Binder design against a Mut7-C RNAse domain-containing protein

The target, a Mut7-C RNAse domain-containing protein from a Candidatus Bathyarchaeota archaeon (its residues carry no prefix): MGDPSFILDGMLGSLARWLRIAGYDSIYYRGLDDNLLLVEIMSFSRIMLTRDRELFQRSQKLGLRSMYLESEEVKVQLSHLKTELGVELSATNSRCPRCNGSLRKTPKADVQDLVPAESFNAFDEFWVCGTCSRAYWKGSHWEKIRETLDST

The starting antibody Fv (heavy chain H: and light chain L:, each numbered sequentially): VH: QVQLQESGPGLVKPSETLSLTCTVSGGSTSINDSDWGWIRQPPGKGLEWIGSILQFGMTEYNPSLKSRVTISVDTSKNQFSLKMNSMTAADTAVYYCAREPEGDVTAEGPSGSDPIDYWGQGTLVTVSS VL: QSALTQPPSVSGAPGQRVAISCTGSSASLSGGFDVHWYQQLPRTAPKLLIYGENQNSSGVPDRFSGSQSGTSASLVITGLQPEDEADYFCQSWDPGLNADVFGTGTKVTVL

Here is the predicted structure of the unmutated complex.
């Protein structure tokens, strides 16, 4: 069985980005019609994550895969997902946290104009999003990200 | 409701560094749970994005400014900051801090930019001898 | 720096319709990135008006609407009112510039 993919309601944007960093295809669904949301879940076999109890109850009645998240705190939300769904939360094979696009390891020479000069000079490995062209590297912020995921 | 308040000097000498702080208050969650940005507007002119800091501490800077700009977060004070080196008269502007909530409105399309749903009141920074 | 071009001004009488175009570079709007619109009343900070191409922000009346096609986006104001006199800016991500960009701005004048 492949890795799960998620759809998150408008109160869970922060969680969506953490899941993308952890390598999960995660879309953040803001303020849209419940019918469009249900179509998306069924069409792409996504697990719905929500803090809306009424929406959760509706999805359960329809037999859809969903999970209600009581806490507003992202670390608690991540721990809850790990416990309930058995997902691995590690910062490997990340997706773009901005747009959910696939990241492609990119030769250093090709990113010189995409990254700050200090980062370009200090690091040798870079990834570029194939959708939005943002560049990423494993700096000090990456160590904090990894520690947060490991502590869940 | 979330409230954003810029603070810092209104006058900066040429070649010196601008340092601004934005204090976040109100009904927001942790400052680490959202994206934050800095935008400026020269008097009588349009808006220019300076840079953003994402909830993970990742930074994005306008390429025209990125050699001079640093954005950081202080979670213990619920604040984020802008430093801009080597100020010139062309940097005279109203500086706004901003909240950028994540928002994908479709499953297929890239959102690209987050909308800016809360703006600070703005602070005029004049660069003058 | 801006890769999004808007007309410098548009005008209309009360009750009329005005449209503000936002035309992008080959990379920004043609890549399908959402456009957001802001209203800036005189001597105030900008305010989010339209996000995600066509979604009205909270409290924004239905006479404001947005659309996007190809390399262009449009903000339409119907039933123009005196309080709509303001500057209007579009915004989008430009992957070619690797930057978040605002349009050049449009002043709406109510005659």
């Amino acid at each position: 069985m492949g890795d799960p993919s998620f759809i998150l309601d408008g109160m869970l944007g922060s969680l969506a980005r953490w899941l993308r960093i952890a390598g999960y295809d995660s879309i953040y669904y803001r303020g849209l019609d419940d019918n469009l949301l249900l179509v998306e879940i069924m069409s792409f076999s996504r697990i719905m994550l929500t803090r809306d109890r009424e929406l959760f109850q509706r999805s359960q009645k329809l037999g859809l895969r969903s999970m209600y998240l009581e806490s507003e705190e992202v670390k608690v939300q991540l721990s809850h997902l790990k416990t309930e769904l058995g997902v691995e939360l590690s910062a490997t094979n990340s997706r773009c946290p901005r747009c959910n696009g696939s990241l492609r390891k990119t030769p250093k020479a090709d990113v010189q104009d995409l990254v700050p000069a200090e980062s370009f000079n200090a690091f040798d490995e870079f990834w570029v999003c194939g959708t939005c062209s943002r560049a990423y590297w494993k700096g000090s912020h990456w160590e904090k990200i990894r520690e947060t995921l490991d502590s869940t | 409701q979330v409230q954003l308040q810029e603070s810092g000097p209104g006058l900066v000498k040429p070649s010196e560094t601008l340092s601004l702080t934005c204090t976040v208050s109100g009904g927001s969650t942790s400052i680490n749970d959202s994206d934050w940005g800095w935008i400026r507007q020269p008097p009588g002119k349009g808006l220019e994005w300076i840079g953003s800091i994402l909830q993970f501490g990742m930074t994005e800077y306008n390429p025209s400014l990125k050699s001079r700009v640093t954005i950081s977060v202080d979670t213990s004070k619920n604040q984020f900051s802008l430093k801009m080196n080597s100020m010139t008269a062309a940097d005279t502007a109203v500086y706004y801090c901003a909240r950028e909530p994540e928002g994908d409105v479709t499953a297929e399309g890239p959102s690209g930019s987050d909308p800016i749903d809360y703006w600070g009141q703005g602070t005029l920074v004049t660069v003058s001898s | 720096q801006s890769a999004l071009t808007q007309p410098p001004s548009v005008s209309g009488a009360p009750g009329q319709r005005v449209a503000i175009s936002c035309t992008g570079s080959s990379a920004s709007l043609s890549g399908g990135f959402d456009v957001h619109w802001y209203q800036q009343l005189p001597r105030t900070a900008p305010k989010l008006l339209i996000y995600g191409e066509n979604q009205n922000s909270s409290g924004v009346p239905d006479r404001f609407s947005g659309s996007q096609s190809g390399t262009s986006a449009s903000l339409v104001i119907t039933g123009l009112q005196p309080e709509d006199e303001a500057d209007y800016f579009c915004q989008s991500w430009d992957p070619g510039l690797n930057a978040d960009v605002f349009g050049t701005g449009t002043k709406v004048t109510v005659l």

Nothing was measured in a lab, so every structure and outcome here is a computed prediction.

1. The mutant H:D35I/H:S52T/H:E100D/H:G112R was compared with the starting design, the first reference. H:Asp35 in CDR-H1 had formed salt bridges with Arg17 and Arg98. H:Glu100 had also paired with Arg98, H:Ser52 had grazed it, and the H:Gly112 backbone had hydrogen-bonded to Arg134. I'd call this set a heavy loser for predicted binding. No reliable pose emerged. Removing one acid, shortening another and adding a positive charge probably suited these arginines poorly, though no single swap could be blamed.

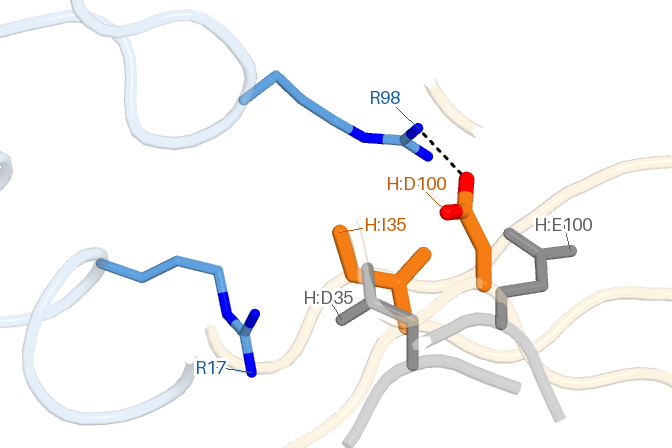
H:D35I and H:E100D with Arg17 and Arg98, showing old side chains in gray, new ones in orange and target residues in blue. The close-ups each come from a single predicted structure, whose polar contacts are dashed; the text follows the consensus of the predictions, so the two can differ.

2. H:M58F changed a CDR-H2 methionine that had rested against Tyr136 and His141. The binder bearing it was predicted to outperform the reference. H:Phe58 kept both contacts and added Trp142, while nearby H:Phe56 picked up Pro97. A rigid ring likely fitted this aromatic patch better than a flexible chain did. This mutant became the reference.

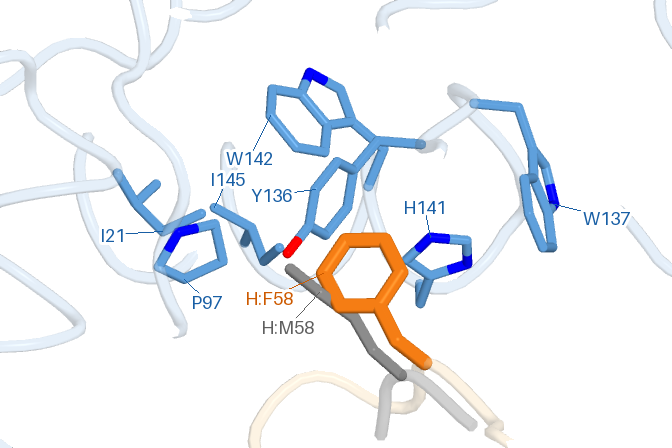
H:M58F with Ile21, Pro97, Tyr136, His141, Trp142 and Ile145.

3. H:G103T/H:V105L/H:T106V altered CDR-H3. H:Gly103 had brushed Tyr28 and Arg30, and H:Thr106 had lain against Tyr29. H:Val105 had contacted Arg20 and Cys99 and made a backbone-to-backbone hydrogen bond with Tyr28. Set against the reference, the mutant was expected to bind far more weakly. The backbone bond disappeared, H:Leu105 only skimmed Ile27 through Tyr29, H:Val106 found no lasting partner, and L:Tyr51 lost Arg30. Added bulk may have kept the loop from lying along the target's strand. The swaps were dropped.

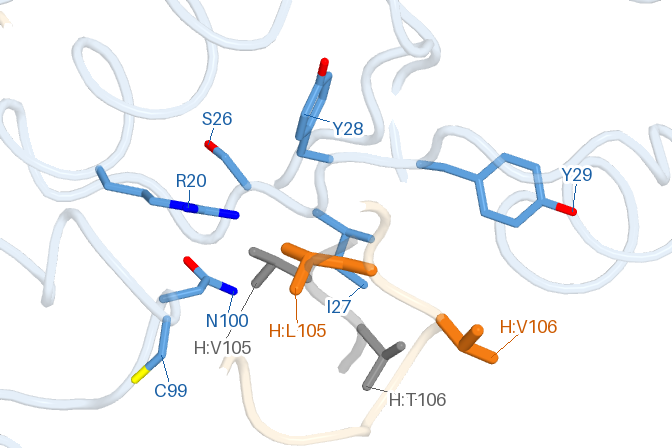
H:V105L and H:T106V with Arg20, Ile27, Tyr28, Tyr29 and Cys99.

4. H:D33T/H:Q55N/H:F56K/H:E102Q spanned all three heavy-chain CDRs. H:Asp33 had lightly touched Ser14 and Val74, H:Gln55 had hydrogen-bonded to Ser14, and H:Glu102 had formed salt bridges with Arg17 and Arg20. H:Phe56 had sat against Arg17, Trp18, Ile21, Pro97 and Ile145. These swaps sharply weakened predicted binding, and the complex could not be placed with confidence. Lysine in a largely hydrophobic site beside an arginine was a plausible cause, as was the loss of two acids. The reference stood.

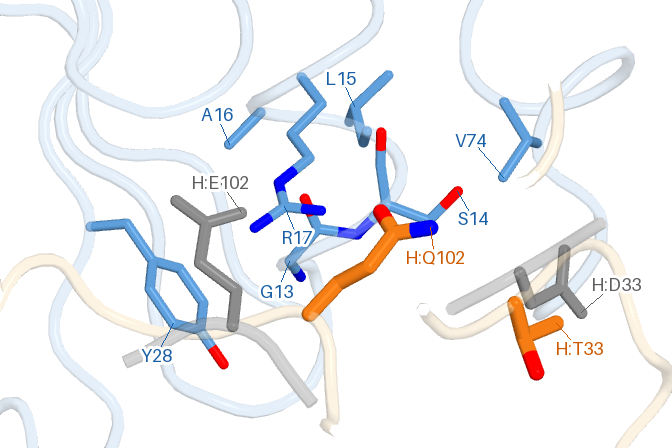
H:E102Q and H:D33T, laid onto the earlier design's pose, with Ser14, Arg17, Tyr28 and Val74.

5. H:V105T exchanged a methyl group for a hydroxyl at the CDR-H3 valine that had contacted Arg20, Cys99 and the Tyr28 backbone. I'd call it a loser for modelled binding. H:Thr105 kept Cys99 and the backbone bond, and added hydrogen bonds to Arg20 and the Tyr28 backbone. The contacts did not explain the loss, although in this loop arrangement the new bonds may not have repaid the cost of taking a hydroxyl out of water. Valine stayed.

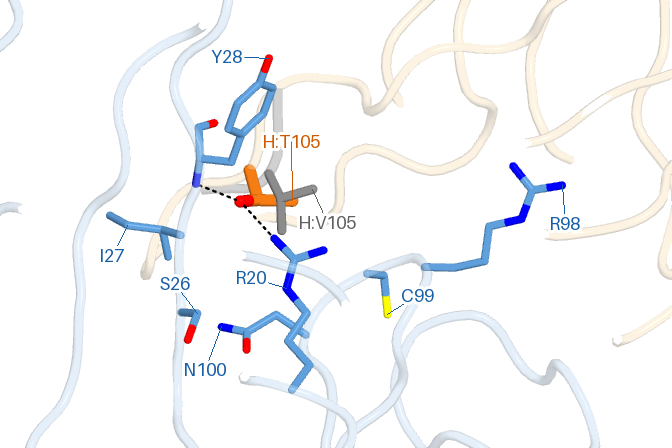
H:V105T with Arg20, Ile27, Tyr28 and Cys99.

6. H:P101L/H:E102F/H:E108S lay within CDR-H3. H:Pro101 had contacted Arg30, H:Glu102 had touched Tyr28 and paired with Arg17 and Arg20, and H:Glu108 had no stable partner. The binder bearing these swaps outperformed the reference in the prediction. H:Leu101 kept Arg30 and H:Ser108 stayed free. H:Phe102 lay against Gly13, Arg17, Arg20 and Tyr28, with its backbone bonded to Arg30. H:Asp104 gained Ile27 and took over the Arg20 salt bridge, while H:Val105 left Arg20. The loop seemed to have resettled, with a ring covering the arginines and another acid supplying charge. All three swaps entered the new reference, with the credit undivided.

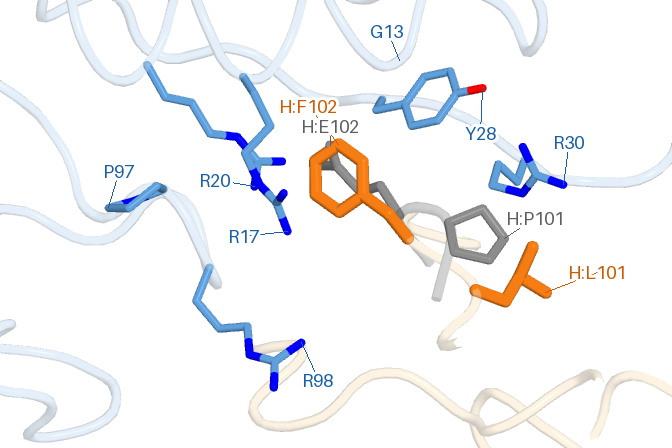
H:E102F and H:P101L with Gly13, Arg17, Arg20, Tyr28 and Arg30.

7. H:S52D placed an acid in CDR-H2, where serine had only grazed Arg98. Relative to the reference, this mutant was computed to bind more weakly. H:Asp52 did form a salt bridge with Arg98, but H:Lys66 and L:Asn98 lost hydrogen bonds to the backbones of Asp113 and Ser133. Arg98 already had acidic partners, so another may have brought more crowding and repulsion than attraction. Serine was retained.

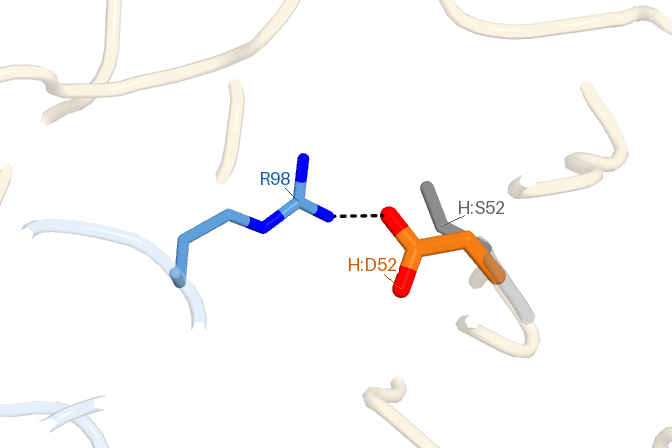
H:S52D with Arg98.

8. H:L54E replaced the CDR-H2 leucine that had leaned on Arg98. The swap greatly weakened modelled binding. H:Glu54 formed salt bridges with Arg98 and Arg134, but the pose shifted. H:Asp33 gained Ser14, Trp18 and Val74, while H:Phe58 lost Pro97, His141 and Ile145. Leucine's size and nonpolar surface had probably helped seat the loop, and new ion pairs did not compensate for the lost packing. The reference was unchanged.

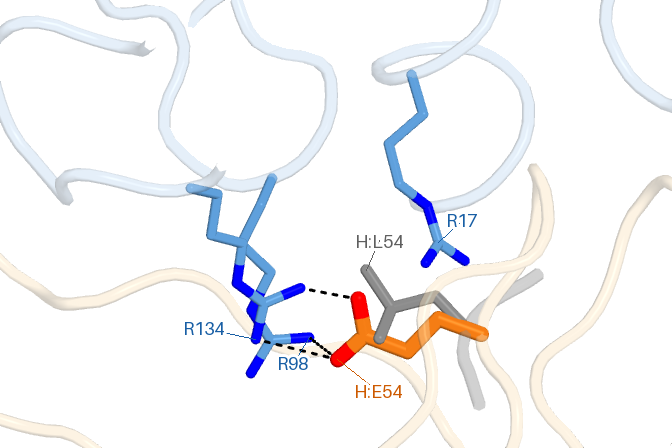
H:L54E with Arg17, Arg98 and Arg134.

9. H:L101Y/H:F102D/H:G112L/L:F33Y involved CDR-H3 and CDR-L1. H:Leu101 had contacted Arg30, and H:Phe102 had covered Gly13, Arg17, Arg20 and Tyr28. H:Gly112 had bonded through its backbone to Arg134, and L:Phe33 had touched Cys132. I'd call this combination a big loser for predicted binding. It gave no trustworthy pose. Losing the ring at H:102 or crowding the glycine site could each have contributed, and none of the swaps was kept.

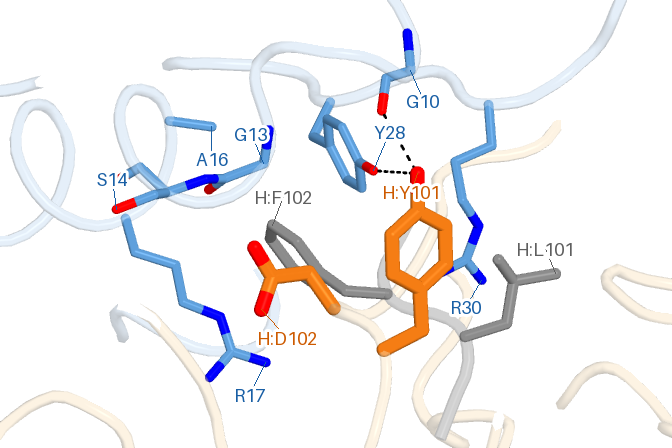
H:F102D and H:L101Y with Gly13, Arg17, Tyr28 and Arg30.

10. H:F56W/H:G103F/H:S111Q enlarged three side chains. H:Phe56 had contacted Arg17, Trp18, Ile21 and Ile145. H:Gly103 had skimmed Tyr28 and Arg30, and H:Ser111 had skimmed Arg98 and Cys99. The binder bearing these swaps was predicted to fall far short of the reference. H:Trp56 kept the same partners, H:Phe103 met Arg30, and H:Gln111 held no lasting contact. The hydrogen bonds from H:Phe102 to Arg30 and from L:Asn98 to Ser133 disappeared. These changes hardly explained so large a loss, though the loop may have needed glycine's flexibility at H:103, also replaced in mutant 3. The reference stood.

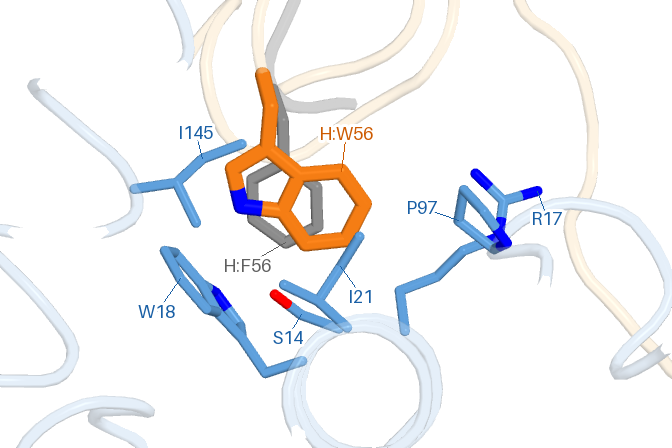
H:F56W with Arg17, Trp18, Ile21 and Ile145.

11. H:F102E/H:D104Y/H:V105T/L:E53N included a return to glutamate at H:102, where the ring had covered Gly13, Arg17, Arg20 and Tyr28. H:Asp104 had paired with Arg20, touched Ile27, and hydrogen-bonded to the backbones of Tyr28 and Arg30. H:Val105 by now only brushed Tyr29 and Gly31, and L:Glu53 had no steady partner. Compared with the reference, the mutant was expected to bind more weakly. H:Glu102 reached only Gly13 and H:Tyr104 only Arg30, while L:Asn53 stayed free. H:Thr105 took up Ile27 and a backbone bond with Tyr28, which apparently could not replace the lost ring and aspartate contacts. The swaps were discarded.

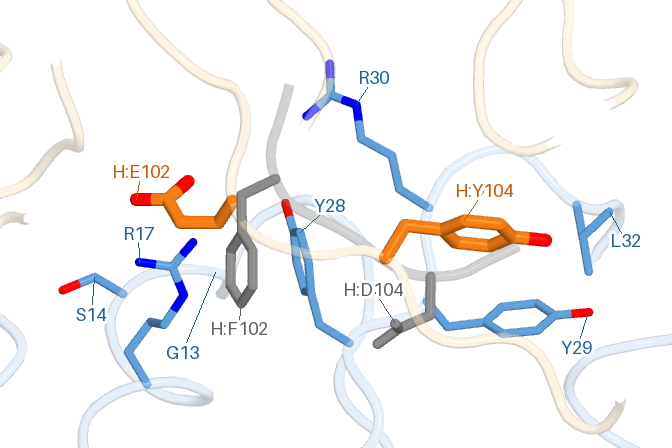
H:F102E and H:D104Y with Gly13, Arg17, Tyr28 and Arg30.

12. H:D35S/H:L54Y/H:Y61F/L:F33W altered both chains. H:Asp35 had paired with Arg17, H:Leu54 had rested on Arg98, H:Tyr61 had grazed Pro116, and L:Phe33 had contacted Cys132. Together the swaps severely weakened computed binding, leaving no dependable pose. The missing acid was one possible cause, and larger rings at two packing sites were another. The reference remained.

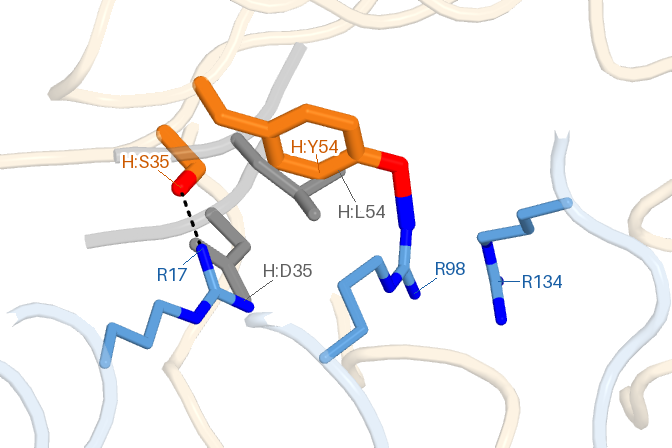
H:L54Y and H:D35S with Arg17, Arg98 and Arg134.

13. H:D35G/H:G112Y/H:S113H/L:N98W removed one side chain and introduced three rings. H:Asp35 had paired with Arg17, H:Gly112 had bonded to Arg134, and H:Ser113 had brushed that same arginine. L:Asn98 in CDR-L3 had hydrogen-bonded to the Ser133 backbone. I'd call this mutant a major loser for predicted binding, and its pose was unresolved. As in mutant 1, the likely suspects were lost charge at H:35 and added bulk at H:112. Nothing was carried forward.

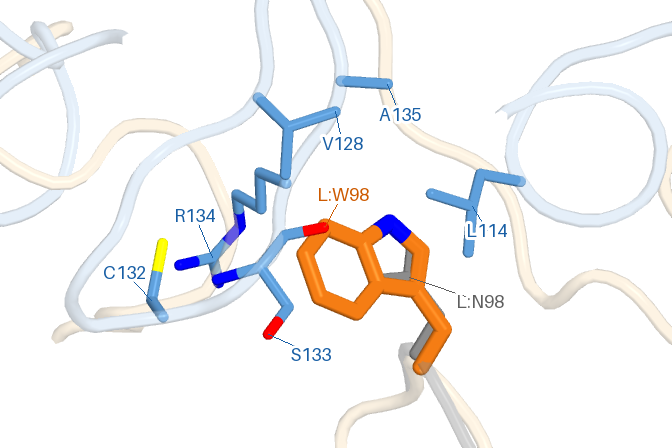
L:N98W, laid onto the earlier design's pose, with Leu114, Cys132, Ser133 and Arg134.

14. H:D114E lengthened a CDR-H3 acid that had formed a salt bridge with Arg98. The binder bearing it was predicted to perform about like the reference. H:Glu114 paired with both Arg17 and Arg98, and it and H:Glu60 gained packing against Arg98. The site seemed to accept either acid, with the extra reach perhaps offset by extra flexibility. Aspartate stayed.

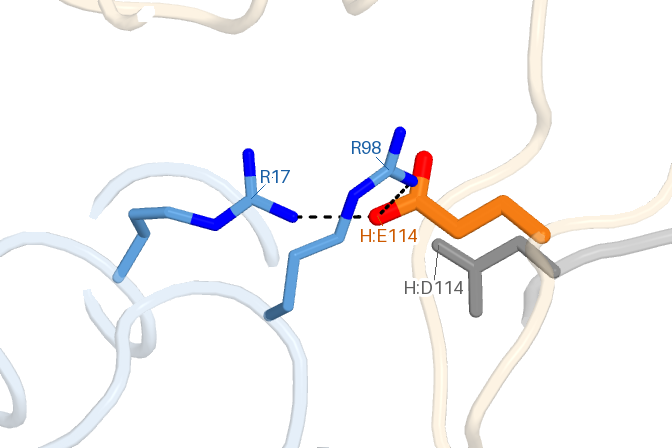
H:D114E with Arg17 and Arg98.

15. H:V105T/H:A107S/L:Q55L/L:D100E changed residues with little hold on the target. H:Val105 had skimmed Tyr29 and Gly31, and L:Gln55 had skimmed Leu32. H:Ala107 and L:Asp100 had no stable partners. Against the reference, this mutant was predicted to bind more tightly. L:Glu100 in CDR-L3 formed a salt bridge with Arg134, while H:Thr105 only brushed Tyr29, and H:Ser107 and L:Leu55 stayed free. H:Ser67 gained a bond to the Ala117 backbone as H:Lys66 lost its bond to Asp113. Glutamate's longer reach was a plausible source of the gain, but it was never tested alone. Threonine was perhaps tolerated, unlike in mutant 5, because H:105 had moved to the edge of the interface. All four swaps were kept.

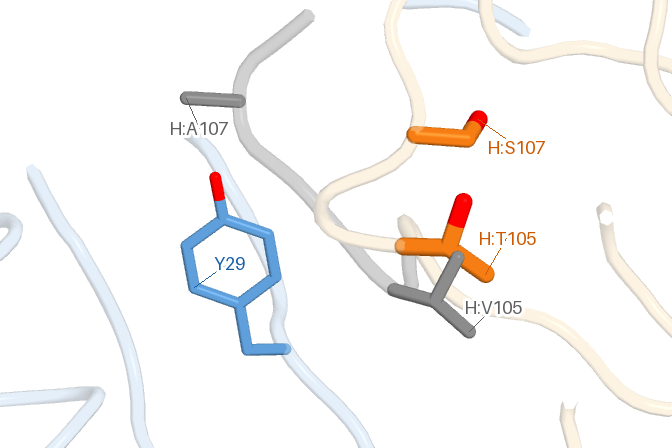
H:A107S and H:V105T with Tyr29, the old binder laid onto the new pose.

Mutant 15 was the best design overall, with a confidently modelled interface and far better predicted binding than the start. It carried H:M58F/H:P101L/H:E102F/H:V105T/H:A107S/H:E108S/L:Q55L/L:D100E.

Its sequence: VH: QVQLQESGPGLVKPSETLSLTCTVSGGSTSINDSDWGWIRQPPGKGLEWIGSILQFGFTEYNPSLKSRVTISVDTSKNQFSLKMNSMTAADTAVYYCARELFGDTTSSGPSGSDPIDYWGQGTLVTVSS VL: QSALTQPPSVSGAPGQRVAISCTGSSASLSGGFDVHWYQQLPRTAPKLLIYGENLNSSGVPDRFSGSQSGTSASLVITGLQPEDEADYFCQSWDPGLNAEVFGTGTKVTVL

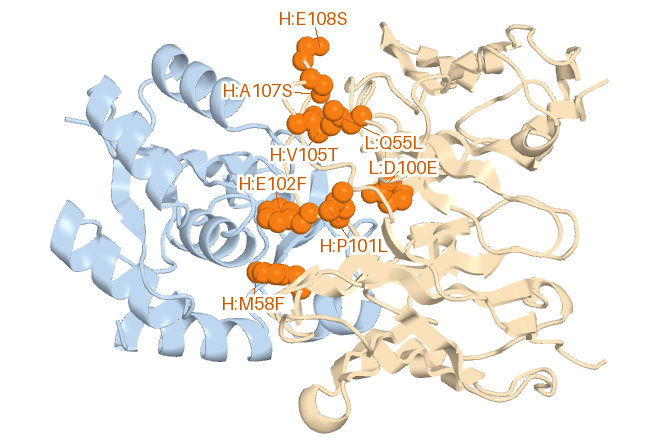
The final complex, with the target in pale blue, the binder in pale orange and side chains that differ from the start as orange spheres.

The predictions favored a binder that met this target's arginines with both acids and nonpolar packing. H:Asp35, H:Glu60, H:Glu100, H:Asp114 and L:Glu100 supplied charge to Arg17, Arg98 and Arg134, and H:Leu54 packed against the first two. Phenylalanines at H:56 and H:58 covered the patch running from Trp18 and Ile21 to Tyr136, Trp142 and Ile145, and H:M58F was the only gain traced to a single swap. The favored CDR-H3 combined a ring at H:102 with an aspartate at H:104 that held Arg20 and the Tyr28 backbone. On the light chain, L:Phe33, L:Trp93 and L:Asn98 held the stretch from Cys132 to Arg134.

The predictions argued against further acids at H:52 or H:54, even though both formed salt bridges, and against threonine at H:105 while that position was packed into the interface. They also favored keeping the acid at H:35 and the glycines at H:103 and H:112, though that evidence came only from mutants with several swaps.